# Nanobody mutants against a Sutterellaceae ACT domain-containing protein

The target is an ACT domain-containing protein from Sutterellaceae.

Target sequence: MENRVVVAVIGLDQPGVVACVSQVFTKLGCNIQEMTQTALQNQFAGIYIVNKPSELSNEALQDELTKATAAKKQLLTIVARDYEQAKAGQGEETEPFVISVYGEDRNDIVGTFARIFGAQNINIDSLRAFALGGNESMQVFEVSIPVSIDTRSLHKVLLERAKSMQLHLTMQHRAIFEAVHRVAIDQ

Starting nanobody, numbered sequentially: QVQLQESGGGLVQPGGSLRLSCAASGFKLILYPMSWVRQAPGEGREWVSTILNPLGETYYADSVKGRFTIARDNVKNTLYLLMDSLKSDDTAVYYCARHPLFGEERTYWGQGTQVTVSS

The predicted pose of the binder on its target:
Amino acid sequence: MENRVVVAVIGLDQPGVVACVSQVFTKLGCNIQEMTQTALQNQFAGIYIVNKPSELSNEALQDELTKATAAKKQLLTIVARDYEQAKAGQGEETEPFVISVYGEDRNDIVGTFARIFGAQNINIDSLRAFALGGNESMQVFEVSIPVSIDTRSLHKVLLERAKSMQLHLTMQHRAIFEAVHRVAIDQ
Amino acid sequence: QVQLQESGGGLVQPGGSLRLSCAASGFKLILYPMSWVRQAPGEGREWVSTILNPLGETYYADSVKGRFTIARDNVKNTLYLLMDSLKSDDTAVYYCARHPLFGEERTYWGQGTQVTVSS
Repeated sequence: MENRVVVAVIGLDQPGVVACVSQVFTKLGCNIQEMTQTALQNQFAGIYIVNKPSELSNEALQDELTKATAAKKQLLTIVARDYEQAKAGQGEETEPFVISVYGEDRNDIVGTFARIFGAQNINIDSLRAFALGGNESMQVFEVSIPVSIDTRSLHKVLLERAKSMQLHLTMQHRAIFEAVHRVAIDQ
Repeated sequence: QVQLQESGGGLVQPGGSLRLSCAASGFKLILYPMSWVRQAPGEGREWVSTILNPLGETYYADSVKGRFTIARDNVKNTLYLLMDSLKSDDTAVYYCARHPLFGEERTYWGQGTQVTVSS
């Protein structure tokens, strides 16, 4: 079993954050397996999957990261936690879909549709929200739908829920570019 | 009622530029995958470019990469094709197309606009 740790870094987006964090990992004999980061309204958020030496505790790793970033006057919060393995047997094949919900802006759109997806064991891989002009907004869910789910029935459930909220919903397979390309050529 | 109306075609010299427009009504452009497709005389239809809903990821045929740009204006509900460095091989009728979503079967086409590249 590898000594894997999940490190979350959040705070003010400033130059040199990744360099500082990465240098600490190297100094402590850690190896970054995967990482991703983003910035929202000047706030940095990064997640690192890291292999650490077995002698290095999560607390010690977190303390060293905190010291190094504080020494560079970076305003960051750092959390290190054990890597939790996914449950065995979670290998059901999925297909990627994009589900868009739009209409008058409301504070319950994301929660309503996320609950439907959660109840069906549908993972939300990405979620974005943006304004459409006027008092309208759009929520875009990129989801992984298990192949065991009847997508026609799911679509109907989603459409009926959106209709009850006076919202409009569209659904499309993520591979639509290939399908669109084939239709245009085969014509 | 879904309608697509192309405009902006015309006669240009090689190396010239044009901007095609496709005014959409009866639906919001941002919700549908939209394409430009062209047809030269005596040939089949050739896919040119696609912009995906709703996030706007764009794709281009190899023959037009670096020269053409697909864009949309969600306020005016209008799709564009910006064509630069035009060549005689670009001579065709250009159509915009609205592709179906899950649970739909129909692609909607405009009437087309002629682009002629000739000296």

All structures and binding effects here are computed predictions, not measurements.

## 1. L52D/H99D

For binding to the target, L52D/H99D is predicted to be harmful. In the starting binder, L52 in CDR2 rests against target I176, and H99 in CDR3 against target V180. The mutant cannot be placed reliably, perhaps because carboxylates are costly to bury beside these nonpolar side chains. The starting design remains the incumbent.

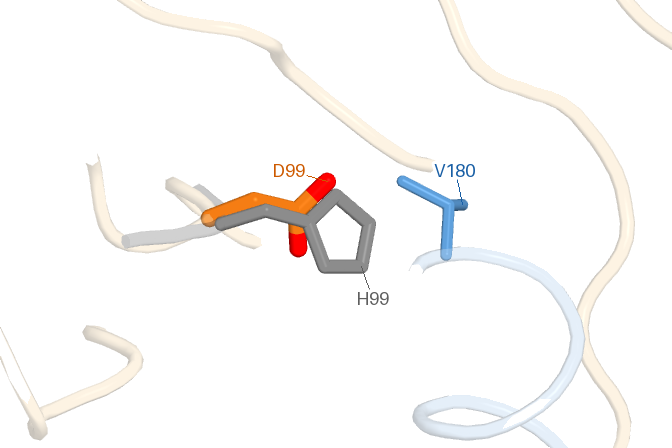
H99D with target V180, showing the old side chain in gray, the new in orange and the target in blue. In every panel, a dashed line is a polar contact in that particular model; the text counts only contacts that most of the models share.

## 2. L55Y/F102Y

Against the incumbent, L55Y/F102Y is computed to be better. In CDR2, Y55 keeps leucine's contacts with target R128 and F130, adds V140 and E142, and hydrogen-bonds to E142. In CDR3, binder Y102 retains the site formed by target F97, T151, R152, H155 and M171, including a backbone hydrogen bond with M171. It adds hydrogen bonds to T151 and the R152 backbone. Either tyrosine could explain the gain, and both carry forward.

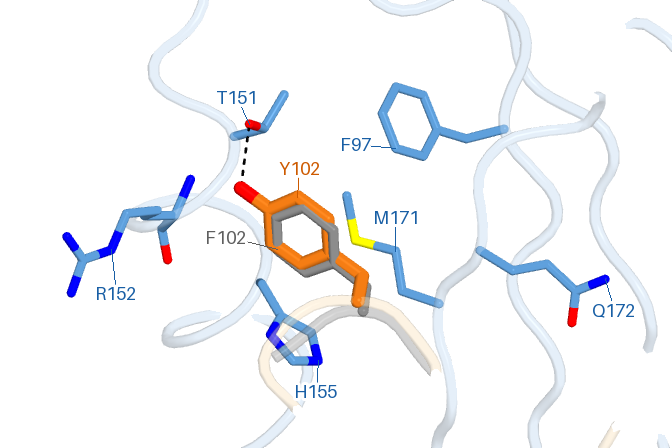
F102Y with target F97, T151, R152, H155, M171 and Q172.

## 3. Y102G/G103N

The Y102G/G103N change seems to hurt predicted binding. Binder G102 gives up the tyrosine's packing and hydrogen bonds and only grazes target I176, while neighbouring N103 finds no lasting partner. The binder shifts, suggesting that the ring serves as an anchor. The incumbent stays.

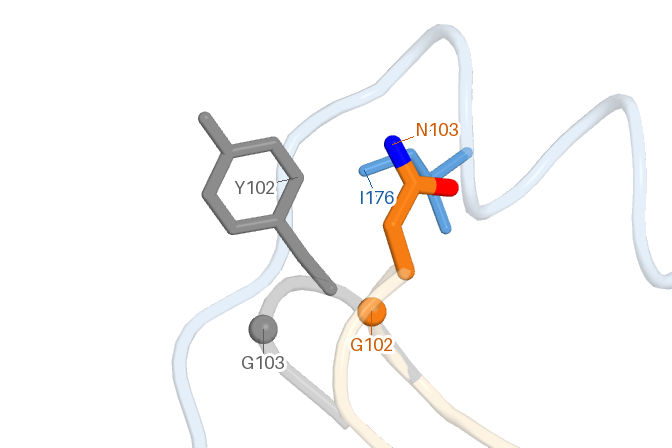
Y102G/G103N with target I176, the old binder overlaid on the new pose.

## 4. L31H/G103N

For modelled binding, L31H/G103N is very harmful. In the incumbent, CDR1 residue L31 lies against target Y102 and T170, and binder G103 only brushes target H155. No dependable complex emerges for the mutant. Polar histidine may suit the leucine's site poorly, though this pair does not separate the changes. Neither is kept.

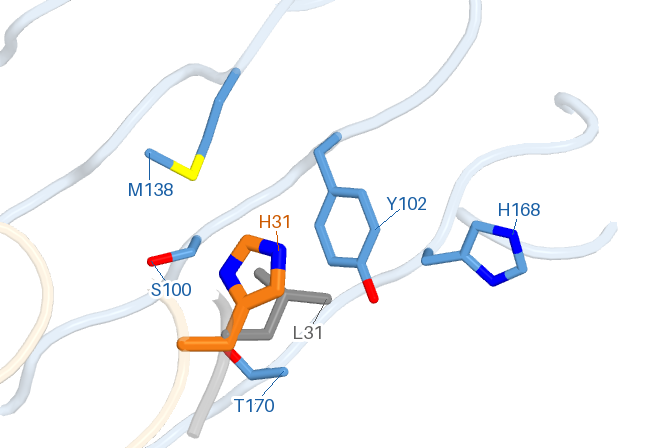
L31H with target S100, Y102, M138, H168 and T170.

## 5. L52Q/R106E

Compared with the incumbent, L52Q/R106E is predicted to bind better. Binder Q52 still packs against target F177 and now hydrogen-bonds to its backbone, which a leucine side chain cannot do. CDR3 position 106 has no stable contact before or after.

Elsewhere, binder L31 gains target M138 and H168, while binder N53 loses a hydrogen bond to target Q172. The glutamine's bond is a plausible cause but is not isolated. Both changes join the incumbent.

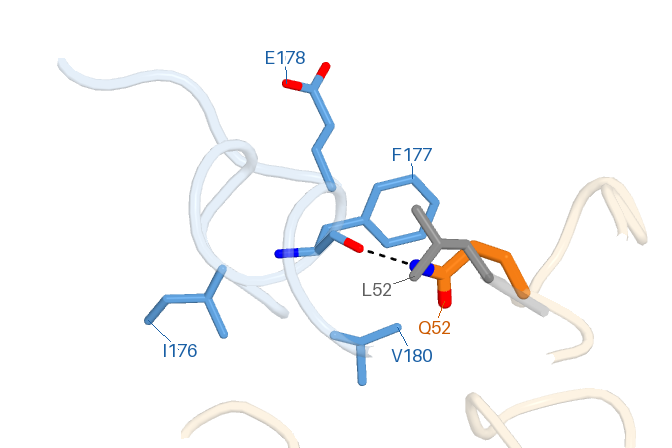
L52Q with target I176, F177, E178 and V180.

## 6. Y55L/L101G

The Y55L/L101G change appears to hurt badly in the prediction. Binder L55 touches target V140 and E142 but loses R128, F130 and the E142 hydrogen bond. In CDR3, glycine removes L101's packing against target T170 and Q172. Thinner coverage of the target's strands at both sites probably explains the drop, and the mutant is set aside.

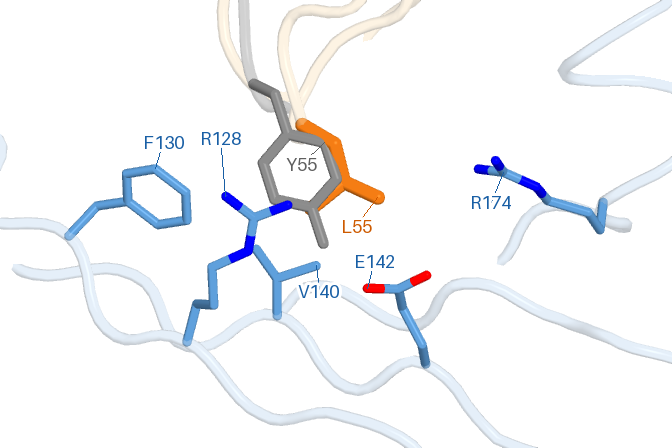
Y55L with target R128, F130, V140, E142 and R174.

## 7. P33W/Q52S

For binding, P33W/Q52S is expected to be strongly harmful. In CDR1, compact P33 sits against target V180, whereas W33 reaches target Q172 and F177 and hydrogen-bonds to Q172. Binder S52 loses the glutamine's hold on F177. The binder moves, possibly to accommodate the bulky indole. The incumbent stands.

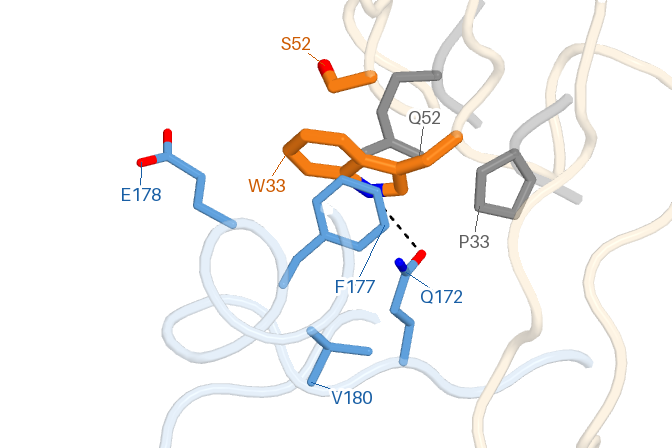
P33W/Q52S with target Q172, F177, E178 and V180.

## 8. N53G/T107I

Relative to the incumbent, N53G/T107I comes out better in the calculation. CDR2 residue N53 only skims target S100, T170 and F177, and CDR3 residue T107 skims target Q187. Neither replacement makes a steady contact, but binder P54 gains packing against target S100. Glycine may let CDR2 settle, although the contacts explain little here. Both changes are kept.

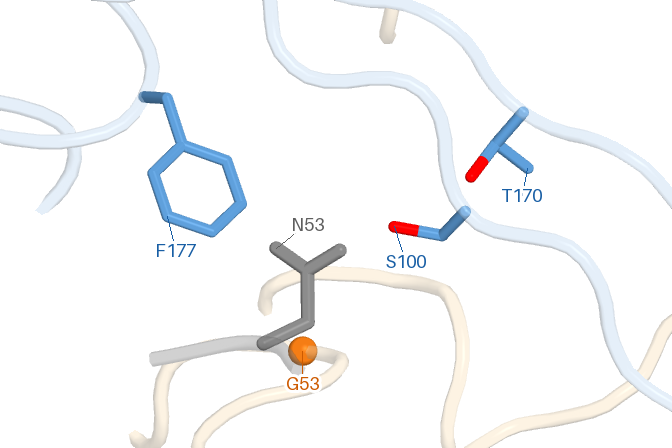
N53G with target S100, T170 and F177.

## 9. T50S/L101V

The T50S/L101V change seems to do little to predicted binding. In CDR2, S50 loses threonine's contact with target H181. Binder V101 keeps target T170 but not Q172, and binder L31 gains a backbone hydrogen bond to T170. Modest trimming appears tolerable, or is offset by that bond. The incumbent keeps T50 and L101.

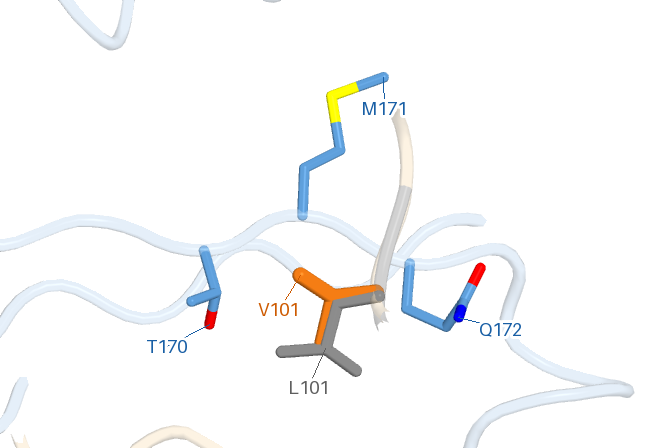
L101V with target T170, M171 and Q172.

## 10. L31I/A97I

For computed binding, L31I/A97I is very damaging. Binder I31 holds target Y102, M138 and T170 but loses S100 and H168. The pose changes, and binder K28 and I30 both leave target Y102. Position 97, at the base of CDR3, has no steady target contact either way. Isoleucine's branching may fit poorly at 31, or added bulk at 97 may disturb the binder. Both changes are dropped.

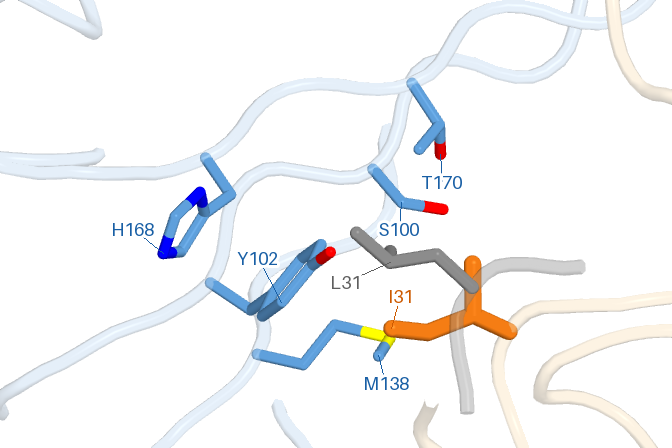
L31I with target S100, Y102, M138, H168 and T170.

## 11. K28F/P54M

Against the incumbent, K28F/P54M is predicted to be far worse. In CDR1, F28 keeps target Y102 but loses H168. In CDR2, P54 fits among target S100, M138, V140 and F177, of which methionine retains only V140. The binder repositions and its I30 loses packing. Proline's compact, rigid ring may be important to this fit. Neither change is adopted.

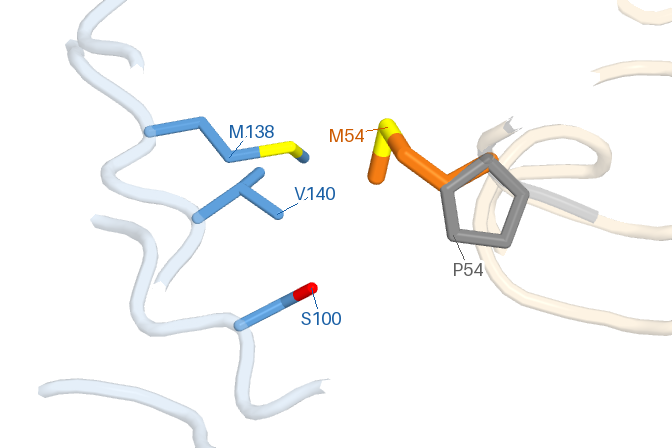
P54M with target S100, M138 and V140, the old binder overlaid on the new pose.

## 12. Q52R/Y102I

The Q52R/Y102I change seems to hurt modelled binding severely. With no credible placement for the mutant, its contacts are unknown. Isoleucine lacks the ring and hydroxyl that binder Y102 presents to target T151 and R152, and arginine may be too long to replace binder Q52 at target F177. The incumbent is retained.

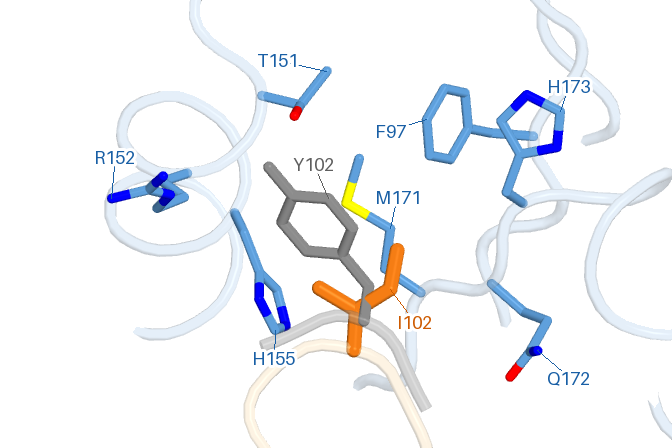
Y102I with target F97, T151, R152, H155, M171, Q172 and H173.

## 13. G103N/I107L

For binding to the target, G103N/I107L is predicted to be about neutral. Neither CDR3 position has a stable contact in the incumbent. Binder N103 now hydrogen-bonds to target R152, and binder L107 brushes target I185. The new bond may merely replace one to water. This tolerance hints that Y102G and L31H drive the losses in mutants 3 and 4, though the backgrounds differ. The incumbent stays.

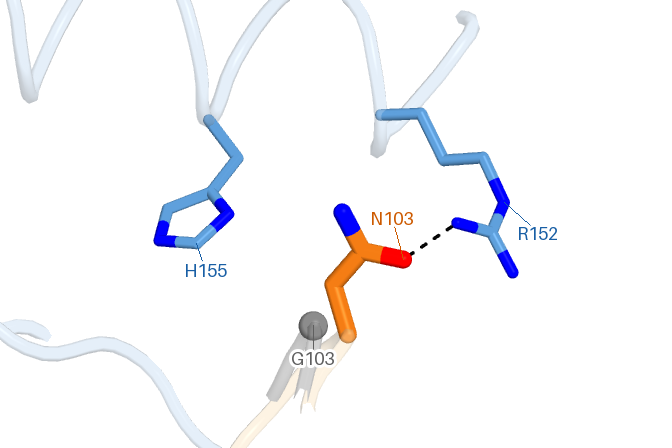
G103N with target R152 and H155.

## 14. Q52Y/Y55V

Set beside the incumbent, Q52Y/Y55V is computed to be much worse. Binder Y52 trades target F177 for V98, Q172 and R174, hydrogen-bonding to the H173 and R174 backbone. Binder V55 scarcely reaches target R128, V140 and E142. The binder shifts and sheds CDR1 contacts, so the new bonds apparently fail to cover the losses. Neither change carries forward.

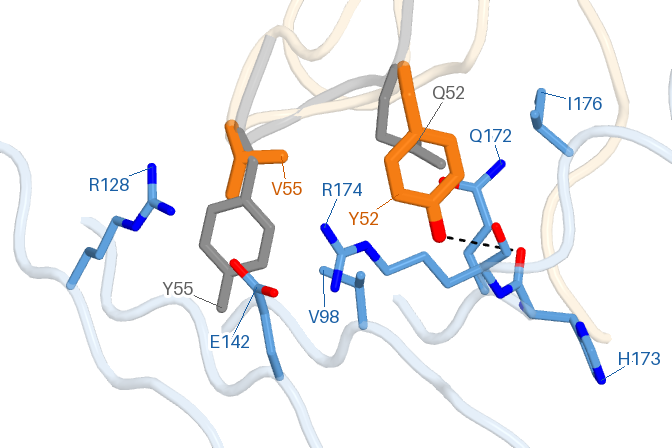
Q52Y/Y55V with target V98, R128, E142, Q172, H173, R174 and I176, the old binder overlaid on the new pose.

## 15. Y55H/Y59W

The Y55H/Y59W change appears to hurt predicted binding. Binder H55 keeps only target F130, losing R128, V140, F177 and the E142 hydrogen bond. In CDR2, W59 meets target H181 as Y59 does. The contacts point toward histidine's shorter reach, though tryptophan may contribute. The incumbent is unchanged.

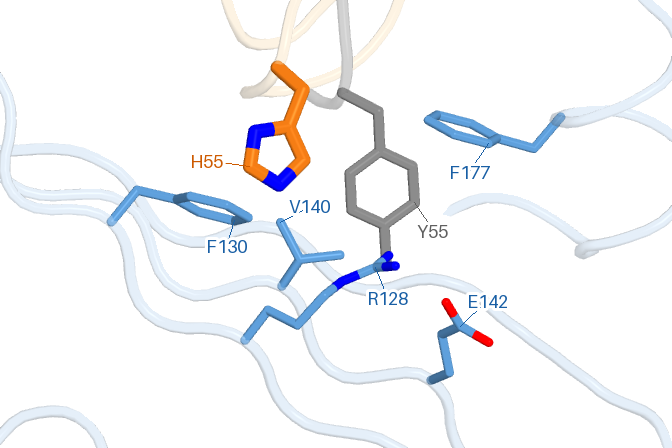
Y55H with target R128, F130, V140, E142 and F177.

## 16. Q52G/L101A

For expected binding, Q52G/L101A is highly detrimental. Binder G52 loses the hydrogen bond to target F177 and nearly all contact with it. Binder A101 keeps target T170 but not Q172, and binder P54 also leaves F177. Since V101 loses Q172 at little apparent cost, position 52 is the likelier cause, although alanine is smaller still. Both changes are discarded.

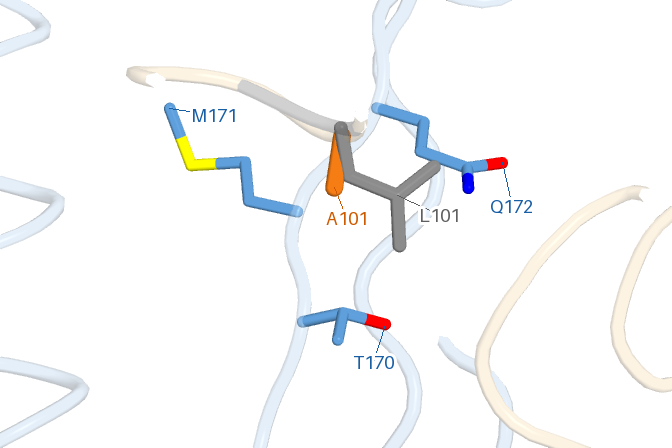
L101A with target T170, M171 and Q172.

## What the target favors

The best design is mutant 8, carrying L52Q/N53G/L55Y/F102Y/R106E/T107I. It is predicted to bind far better than the start, with moderate confidence in the modelled interface.

Final sequence: QVQLQESGGGLVQPGGSLRLSCAASGFKLILYPMSWVRQAPGEGREWVSTIQGPYGETYYADSVKGRFTIARDNVKNTLYLLMDSLKSDDTAVYYCARHPLYGEEEIYWGQGTQVTVSS

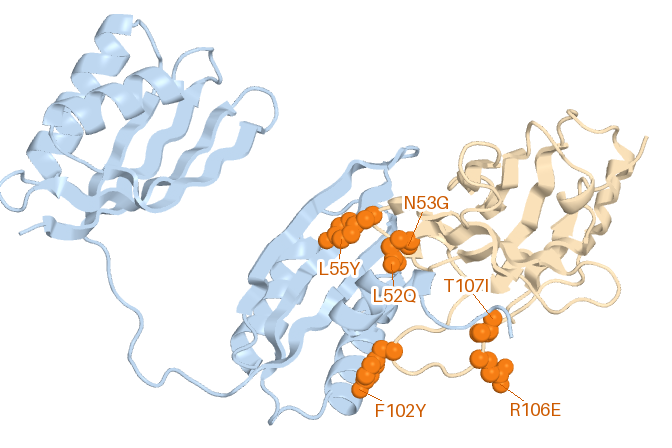
The final complex, with the target pale blue, the binder pale orange and side chains that differ from the start as orange spheres.

The predictions favor side chains that combine packing with hydrogen bonding. Binder Y102 does both at target T151 and R152, binder Y55 covers target R128, F130 and V140 while bonding to E142, and binder Q52 engages target F177 and its backbone. Because every mutant pairs two changes, these individual preferences are inferences.

Around those positions, the models favor closely fitting nonpolar residues: binder L31 against target Y102, M138 and T170, binder P54 against target M138 and V140, and leucine or valine at binder 101 against target T170. Binder P33 and H99 cover target V180, and glycine suits binder 53. Binder E106 and I107 are carried along with no clear interface role.

The predictions argue against aspartates at binder 52 and 99, tiny or bulky residues at 52, smaller residues at 55 and loss of the ring at 102. Mutants that replace binder L31, P33 or P54 also fare badly. New contacts alone are not enough, as every mutant that shifts the pose is predicted to bind worse.